# Side-chain replacements in a minibinder against a 4'-phosphopantetheinyl transferase

The target is a 4'-phosphopantetheinyl transferase superfamily protein from Flavobacteriales.

Target sequence: MAQVQVRFFLHNYSWEQDSEDAYLALMPDNQLSEIRQFKHFKGYFNALAGKLLLLLALRADGQSPQRLAEIEAGPHGKPFHPDLFHFNVTHTDGLVAIAWSHDLPVGLDSERVRQKDPYLFTKQFNPVEMEGFRTSEDPVRAFFKRWTQKEAIVKEIGDGLTLPLREITEAQPGQFQFREKSWNTTPIEVGSENHFVHLAVEGEAPDVHVEAVRF

Starting binder: MSRYDYDFRFKVRMFLESIGELEEDEENVEEVEFDGKKYYVNKEELADFMEEYGEDDFYDFFND

The two are predicted to dock like this:
Amino acid sequence: MAQVQVRFFLHNYSWEQDSEDAYLALMPDNQLSEIRQFKHFKGYFNALAGKLLLLLALRADGQSPQRLAEIEAGPHGKPFHPDLFHFNVTHTDGLVAIAWSHDLPVGLDSERVRQKDPYLFTKQFNPVEMEGFRTSEDPVRAFFKRWTQKEAIVKEIGDGLTLPLREITEAQPGQFQFREKSWNTTPIEVGSENHFVHLAVEGEAPDVHVEAVRF
Amino acid sequence: MSRYDYDFRFKVRMFLESIGELEEDEENVEEVEFDGKKYYVNKEELADFMEEYGEDDFYDFFND
């Protein structure tokens, strides 16, 4: 059975013990330059948190922290490590998470639940899904659940082009079909009613190990 | 060059592809260019999306 590791950081935009300087000092120059490009605090905070999660993943994998400098970008900008593991980082307001695996590519997506009109998204959801939102006790939450499932699948595929999300259909709970392939989505419980997080892998459900972290 | 990371750029693309295809001449729309493609987005939807990331300047958010 494929193995996937997930770590998440729920936060309120502050570091424990004023550790920001110590955390920045851990960053290789090429990663630090990316973090410093963010103009606004939320983006900056989440970018730094994402790199810290990558460092944690490297450490958990028994790797030198200096290997963070080896992260590259694919043809469409997706970060990857050429020699180690598949990984994917996601962030939304108040949450950053990473998934990594030696066994298979991963997609990870997160969304903060907020006011949204699900019925504006007719291009992204088929009629069955739209009816599901309509009959749900909480259509907005139903929307964000399905939205994060589909976004996680698209991130696993890693294509820089827009994909027809309407054609990604649920065949069984958490199991999706797109063209001639299938994906499993696994909800990641992060201890927040205000967030949805989903892991996506092609094929069958992996064995998923989830831990909260603090910085 | 963009100052945003991959995950954020992905979310922007998914948002614009979902609801960013209004007509240029529709009322209450904003023109946004992202990765060389133009989108016409309802101003309120755009503001709501940007607020998630603490942004309030449409031009600075997507363009240099």

All structures and effects described here are computed predictions, and none has been checked by experiment.

## 1. F10V

The starting binder is the first reference, meaning the best design so far. Its Phe10, in helix 1, rests against target Glu151, Val154 and Lys155. The replacement is predicted to be neutral and is not kept. Valine reaches only Lys155, but binder Met14 picks up Glu151, which may compensate.

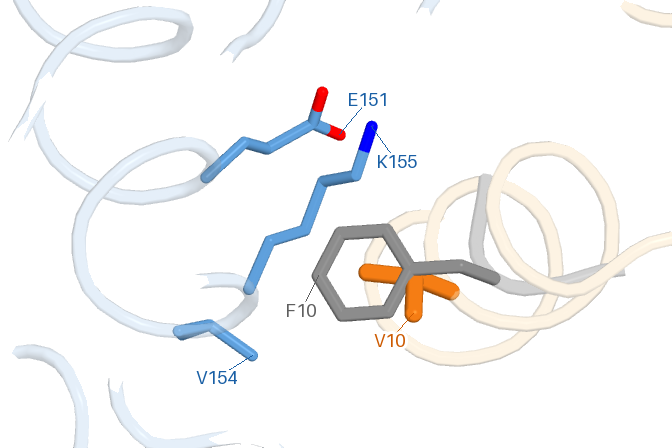
F10V beside target Glu151, Val154 and Lys155, with the old side chain gray, the new one orange and target residues blue. Here and below, any dashes link polar atoms that lie close in one sampled model; some don't hold up in repeat predictions, and the text doesn't count them.

## 2. D5F/D60E

Binder Asp5, in the opening loop, touches target Phe38 and hydrogen-bonds to His91, while Asp60 in helix 3 pairs with target Lys39. The prediction is neutral, so the reference stands. Phe5 meets target Phe38, Val89 and His91, and Glu60 finds no lasting partner. Added nonpolar contact may offset the lost polar interactions.

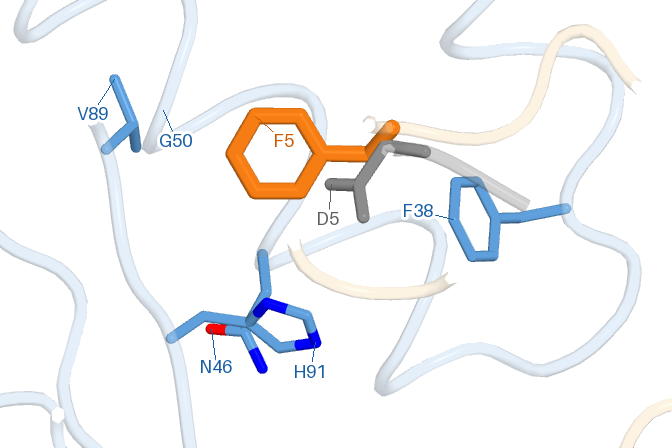
D5F near target Phe38, Val89 and His91.

## 3. D7S/R13S

In helix 1, binder Asp7 bonds to target Thr90, His91 and Lys155 but lies near the negative Asp109. Binder Arg13 only grazes the target. This pair is predicted to be neutral and is dropped. Ser7 keeps the His91 backbone bond, and Ser13 touches target Leu161. Relief from charge repulsion could balance the lost Lys155 salt bridge.

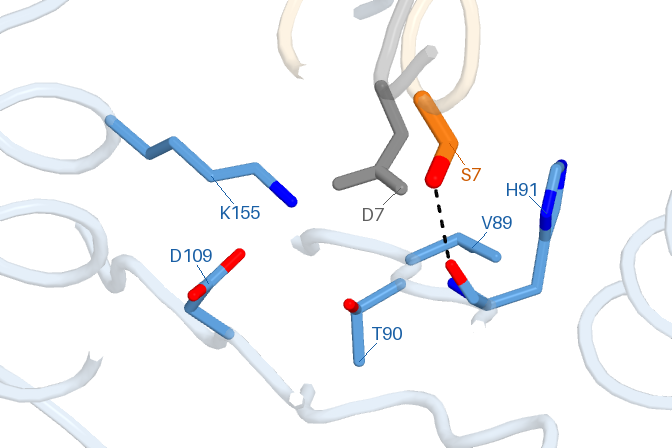
D7S among target Thr90, His91, Asp109 and Lys155.

## 4. Y6I/F10L

Binder Tyr6, early in helix 1, lies on target Gly77, Lys78 and Pro79, and Phe10 covers the target helix around Val154. Replacing both is predicted to be deleterious. The binder shifts, with Ile6 moving to target Gly160 and Leu10 trading Val154 for Leu161. Since valine is tolerated at position 10, losing Tyr6 is the likelier cause.

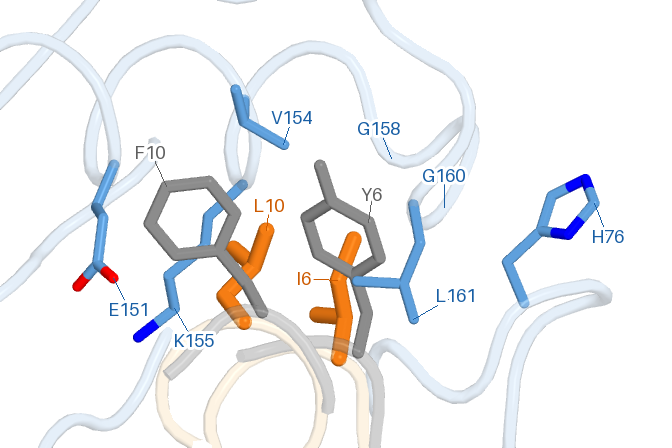
Y6I/F10L near target Val154, Gly160 and Leu161, with the old binder laid onto the new pose.

## 5. Y6I/S18R

The same Tyr6 replacement comes with one at binder Ser18, further along helix 1, which touches target Phe121 and hydrogen-bonds to Gln124. The predicted effect is deleterious. No reliable binding arrangement emerges, so contacts cannot explain the result.

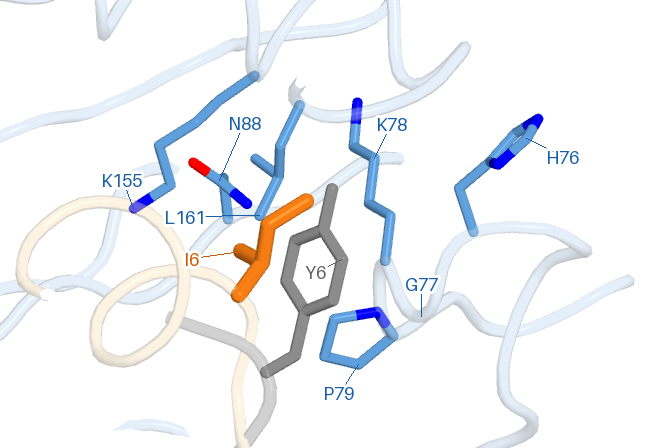
Y6I with target Gly77, Lys78 and Pro79.

## 6. I19F

Binder Ile19 ends helix 1 and touches target Phe121. Phenylalanine is predicted to be strongly beneficial, giving a new reference. The ring reaches both Leu120 and Phe121, and binder Met14 and Ser18 gain backbone hydrogen bonds to target Gln124 and Thr122, respectively. A larger aromatic group probably fits this hydrophobic patch better.

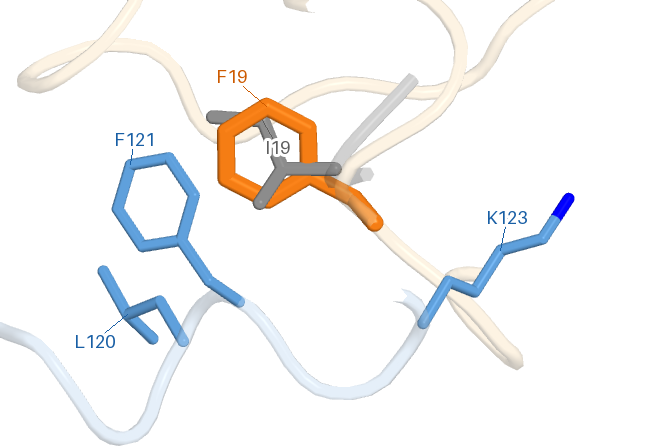
I19F beside target Leu120, Phe121 and Lys123.

## 7. S18L

Binder Ser18 now bonds to the backbone of target Thr122 and Lys123, as well as to Gln124. Leucine here is predicted to be strongly deleterious. It touches target Phe121, Gln124 and Trp147 but loses those hydrogen bonds, suggesting that extra hydrophobic contact cannot substitute for a small polar residue.

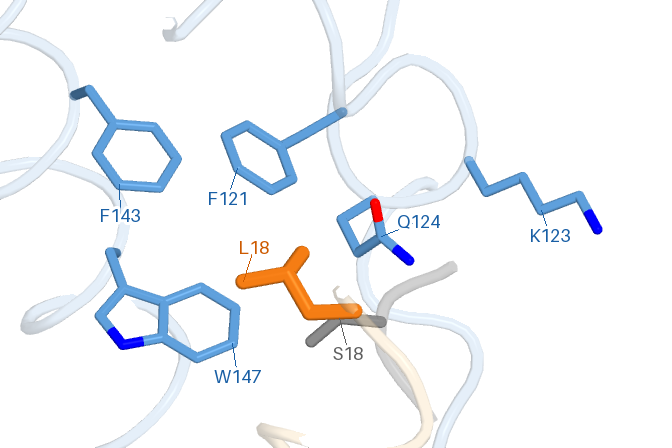
S18L among target Phe121, Gln124 and Trp147.

## 8. F8L/S18G

Binder Phe8, in helix 1, leans on target Phe38, while Ser18 holds the target loop around Gln124. The prediction is strongly deleterious. The binder shifts, Leu8 adds target His91, and Gly18 loses serine's hydrogen bonds. Glycine may also loosen the helix, though either replacement could be responsible.

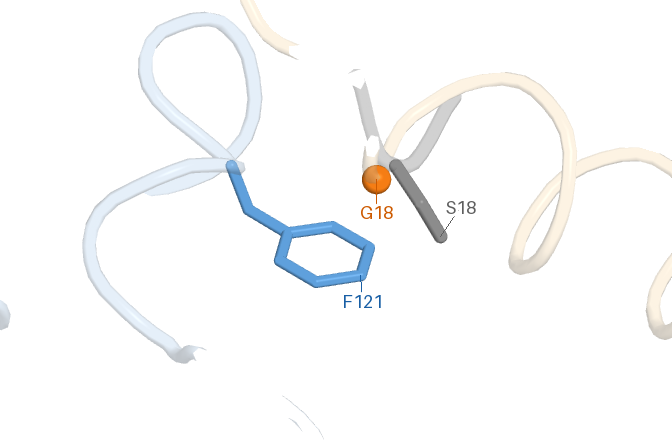
S18G near target Phe121, with the old binder laid onto the new pose.

## 9. R3A/E45A

Binder Arg3, in the opening loop, touches target Gln37. Glu45, in binder helix 2, pairs with target Lys116, bonds to the Asp117 backbone and touches Phe121. The alanines are predicted to be deleterious. Both make only marginal contact, and binder Asp5 loses target Phe38 and His91. The missing salt bridge and the rearranged loop may both contribute.

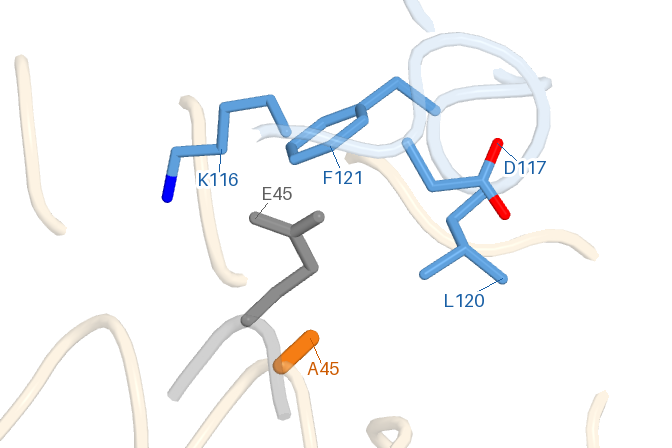
E45A near target Lys116, Asp117, Leu120 and Phe121.

## 10. E52D/G54S

Binder Glu52, in helix 2, lies against target Arg112 and Arg114 and forms a salt bridge with the former. Binder Gly54, in a loop, skims target His40. Together the replacements are predicted to be deleterious. Asp52 pairs with both arginines and Ser54 meets His40. However, Asp52 also approaches target Glu111, and binder Asp48 loses its salt bridges to Arg114 and Lys116, which may outweigh the gains.

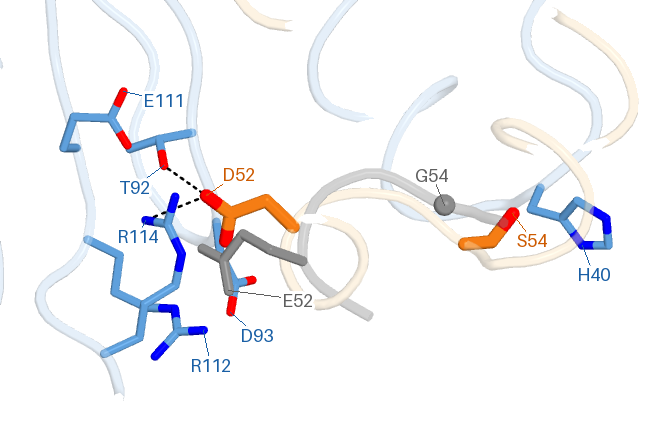
E52D/G54S with target His40, Glu111, Arg112 and Arg114.

## 11. R3Y/F8M/R9K/Y53F

Binder Arg3 and Phe8 touch target Gln37 and Phe38, respectively. Arg9 in helix 1 brushes target His76 and Gly77, and Tyr53 in helix 2 hydrogen-bonds to target Thr92 and Glu111. This set is predicted to be deleterious. In a shifted pose, Tyr3 settles around target Ala47, Met8 moves to His91, and Lys9 stays peripheral. Phe53 lacks the bonding hydroxyl, one of several possible causes.

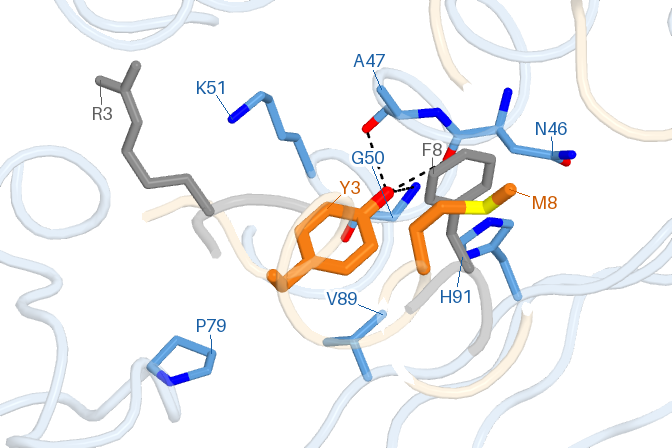
R3Y/F8M near target Ala47, Val89 and His91, with the old binder laid onto the new pose.

## 12. Y4L/F10Y

Binder Tyr4, in the opening loop, touches target Gln37 and Phe38, and Phe10 sits on target Glu151, Val154 and Lys155. A deleterious effect is predicted. Leu4 keeps the same partners, while Tyr10 loses Glu151 and bonds to the target's Gly160 backbone. The hydroxyl may displace the ring, but its effect is not isolated.

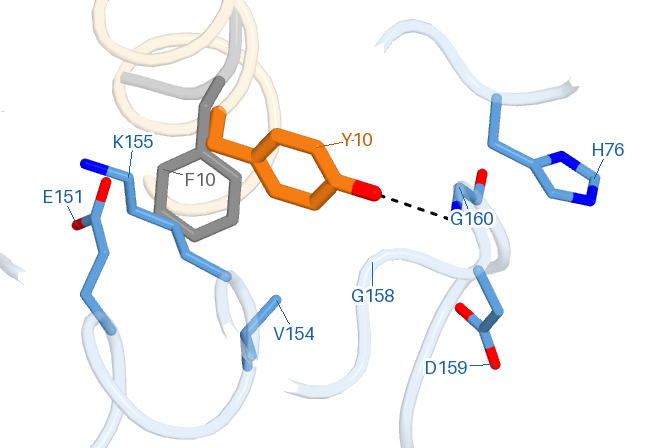
F10Y among target Glu151, Val154, Lys155 and Gly160.

## 13. R3K/D7E/R13E/E17Q

Binder Arg3 touches target Gln37, and Asp7 engages target Thr90, His91 and Lys155. Further along helix 1, Arg13 touches target Leu161 and Glu17 pairs with target Lys123. The combination is predicted to be beneficial and becomes the reference. Lys3, Glu7 and Glu13 keep their predecessors' partners, whereas Gln17 turns to Leu161 and bonds to its backbone. That bond may help, but no single replacement can take the credit.

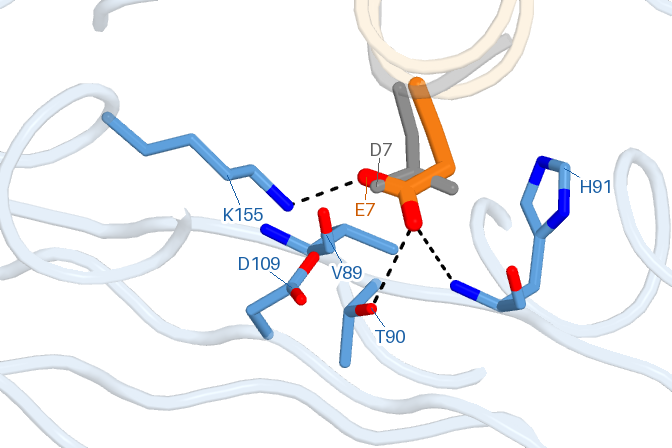
D7E among target Thr90, His91, Asp109 and Lys155.

## 14. E13W/F19V

Binder Glu13 touches target Leu161, and Phe19 spans target Leu120 and Phe121. These replacements are predicted to be deleterious. Trp13 adds target Thr162, but Val19 retains only Phe121. Given the result for I19F, removing the ring is the likelier cause.

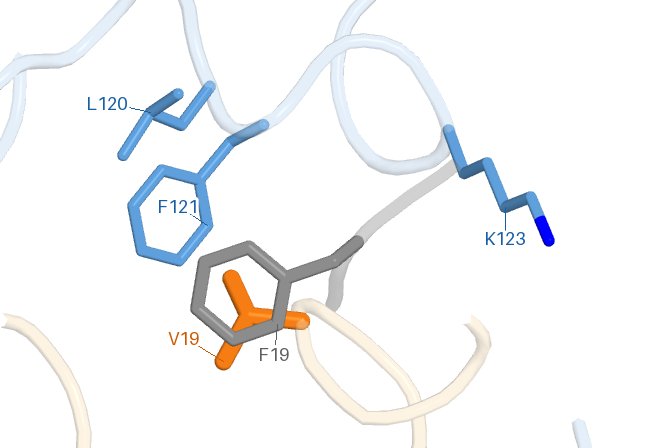
F19V beside target Leu120, Phe121 and Lys123.

## 15. G20S/F62L

Binder Gly20, just past helix 1, bonds through its backbone to target Thr122, while Phe62 in helix 3 has no persistent target partner. The prediction is beneficial, and both replacements carry forward. Ser20 only brushes target Lys123, and Leu62 stays uninvolved. Binder Glu21 gains Lys123, yet Ser18 loses backbone bonds and Phe19 loses Leu120, so the contacts do not explain the gain.

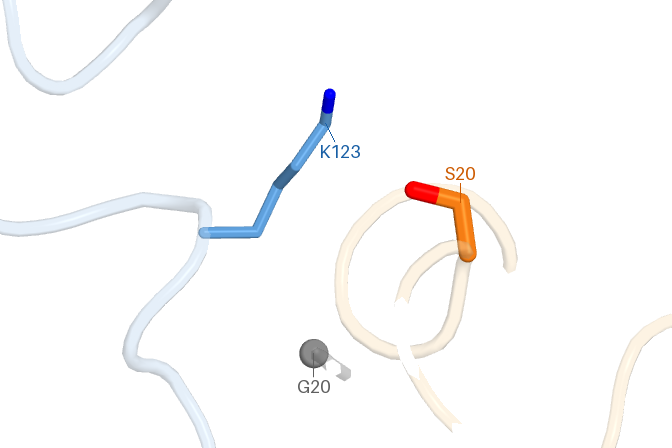
G20S near target Lys123, with the old binder laid onto the new pose.

## 16. D25E/E26A

Binder loop residues Asp25 and Glu26 make no sustained contact with the target. Replacing them is predicted to be beneficial and updates the reference. The new residues do not engage it either. Elsewhere, binder Met1 and Ser2 gain contacts around target Ser33, so the effect is presumably indirect.

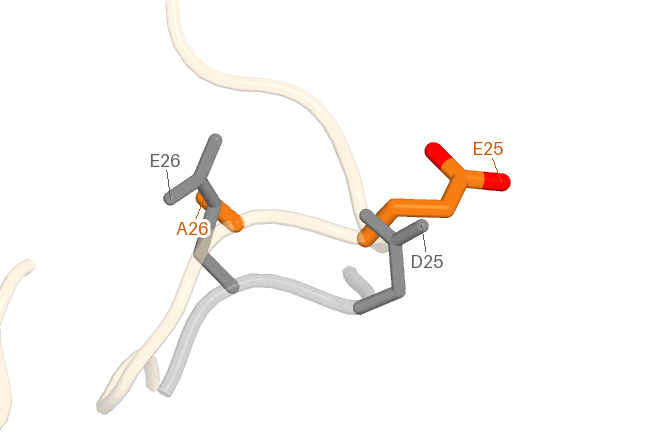
D25E/E26A, with no target residue close enough to be drawn.

## 17. F8I

Binder Phe8 rests against target Phe38. Isoleucine is predicted to be strongly deleterious. It touches both Phe38 and His91, but binder Met1 and Ser2 lose their contacts around Ser33. An aromatic pairing may matter here, and a β-branched residue may suit the helix less well.

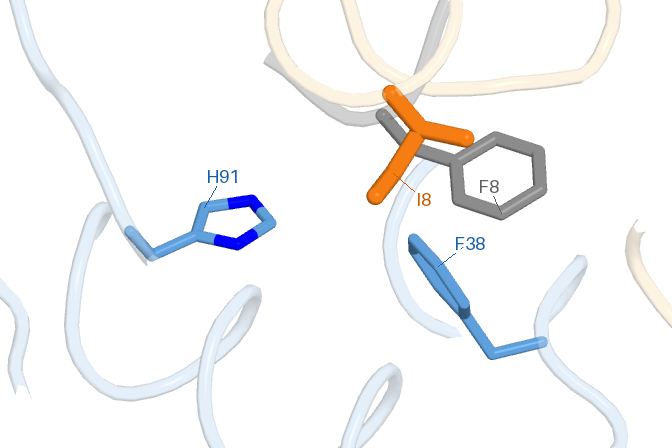
F8I beside target Phe38 and His91.

## What the predictions favor

The best design comes from trial 16 and carries R3K/D7E/R13E/E17Q/I19F/G20S/D25E/E26A/F62L. Relative to the start, these replacements together are predicted to be strongly beneficial, and the interface is modelled with confidence.

Final binder: MSKYDYEFRFKVEMFLQSFSELEEEAENVEEVEFDGKKYYVNKEELADFMEEYGEDDFYDFLND

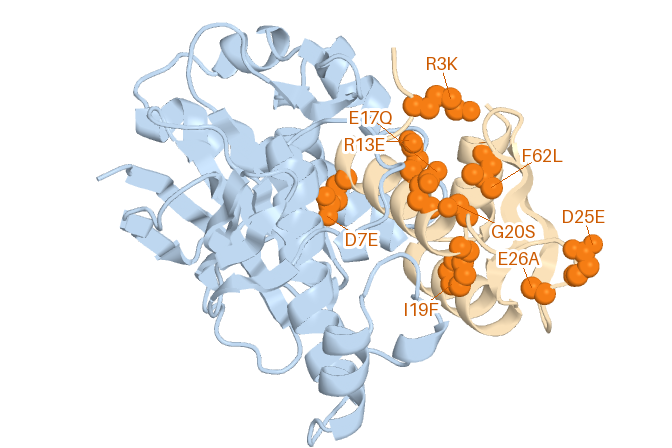
The final complex, with the target pale blue, the binder pale orange and side chains that differ from the start as orange spheres.

Binder helix 1 carries the core of the interface. The clearest predicted preferences are phenylalanine at position 19 against target Phe121, phenylalanine at 8 against target Phe38, and a small hydrogen-bonding serine at 18 beside target Gln124. Combined replacements also support keeping Tyr6 by target Pro79. Position 10 accepts either phenylalanine or valine.

Charged residues complete the modelled interface. Binder Glu7 pairs with target Lys155, though trial 3 suggests that this bridge is dispensable. Binder Lys11 meets target Asp109, Glu111 and Glu151, and nearby Met14 covers target Trp147 and Leu165, but neither position is varied. In binder helix 2, the predictions favor keeping Glu45 and Glu52 opposite target Lys116 and Arg112, although each is only changed alongside another residue.

The predictions argue against aliphatic residues at binder positions 6, 8 and 19, and against bulk at 18. Extra contacts alone are a poor guide, since both Leu18 and Ile8 reach a new target residue yet are predicted to be strongly deleterious.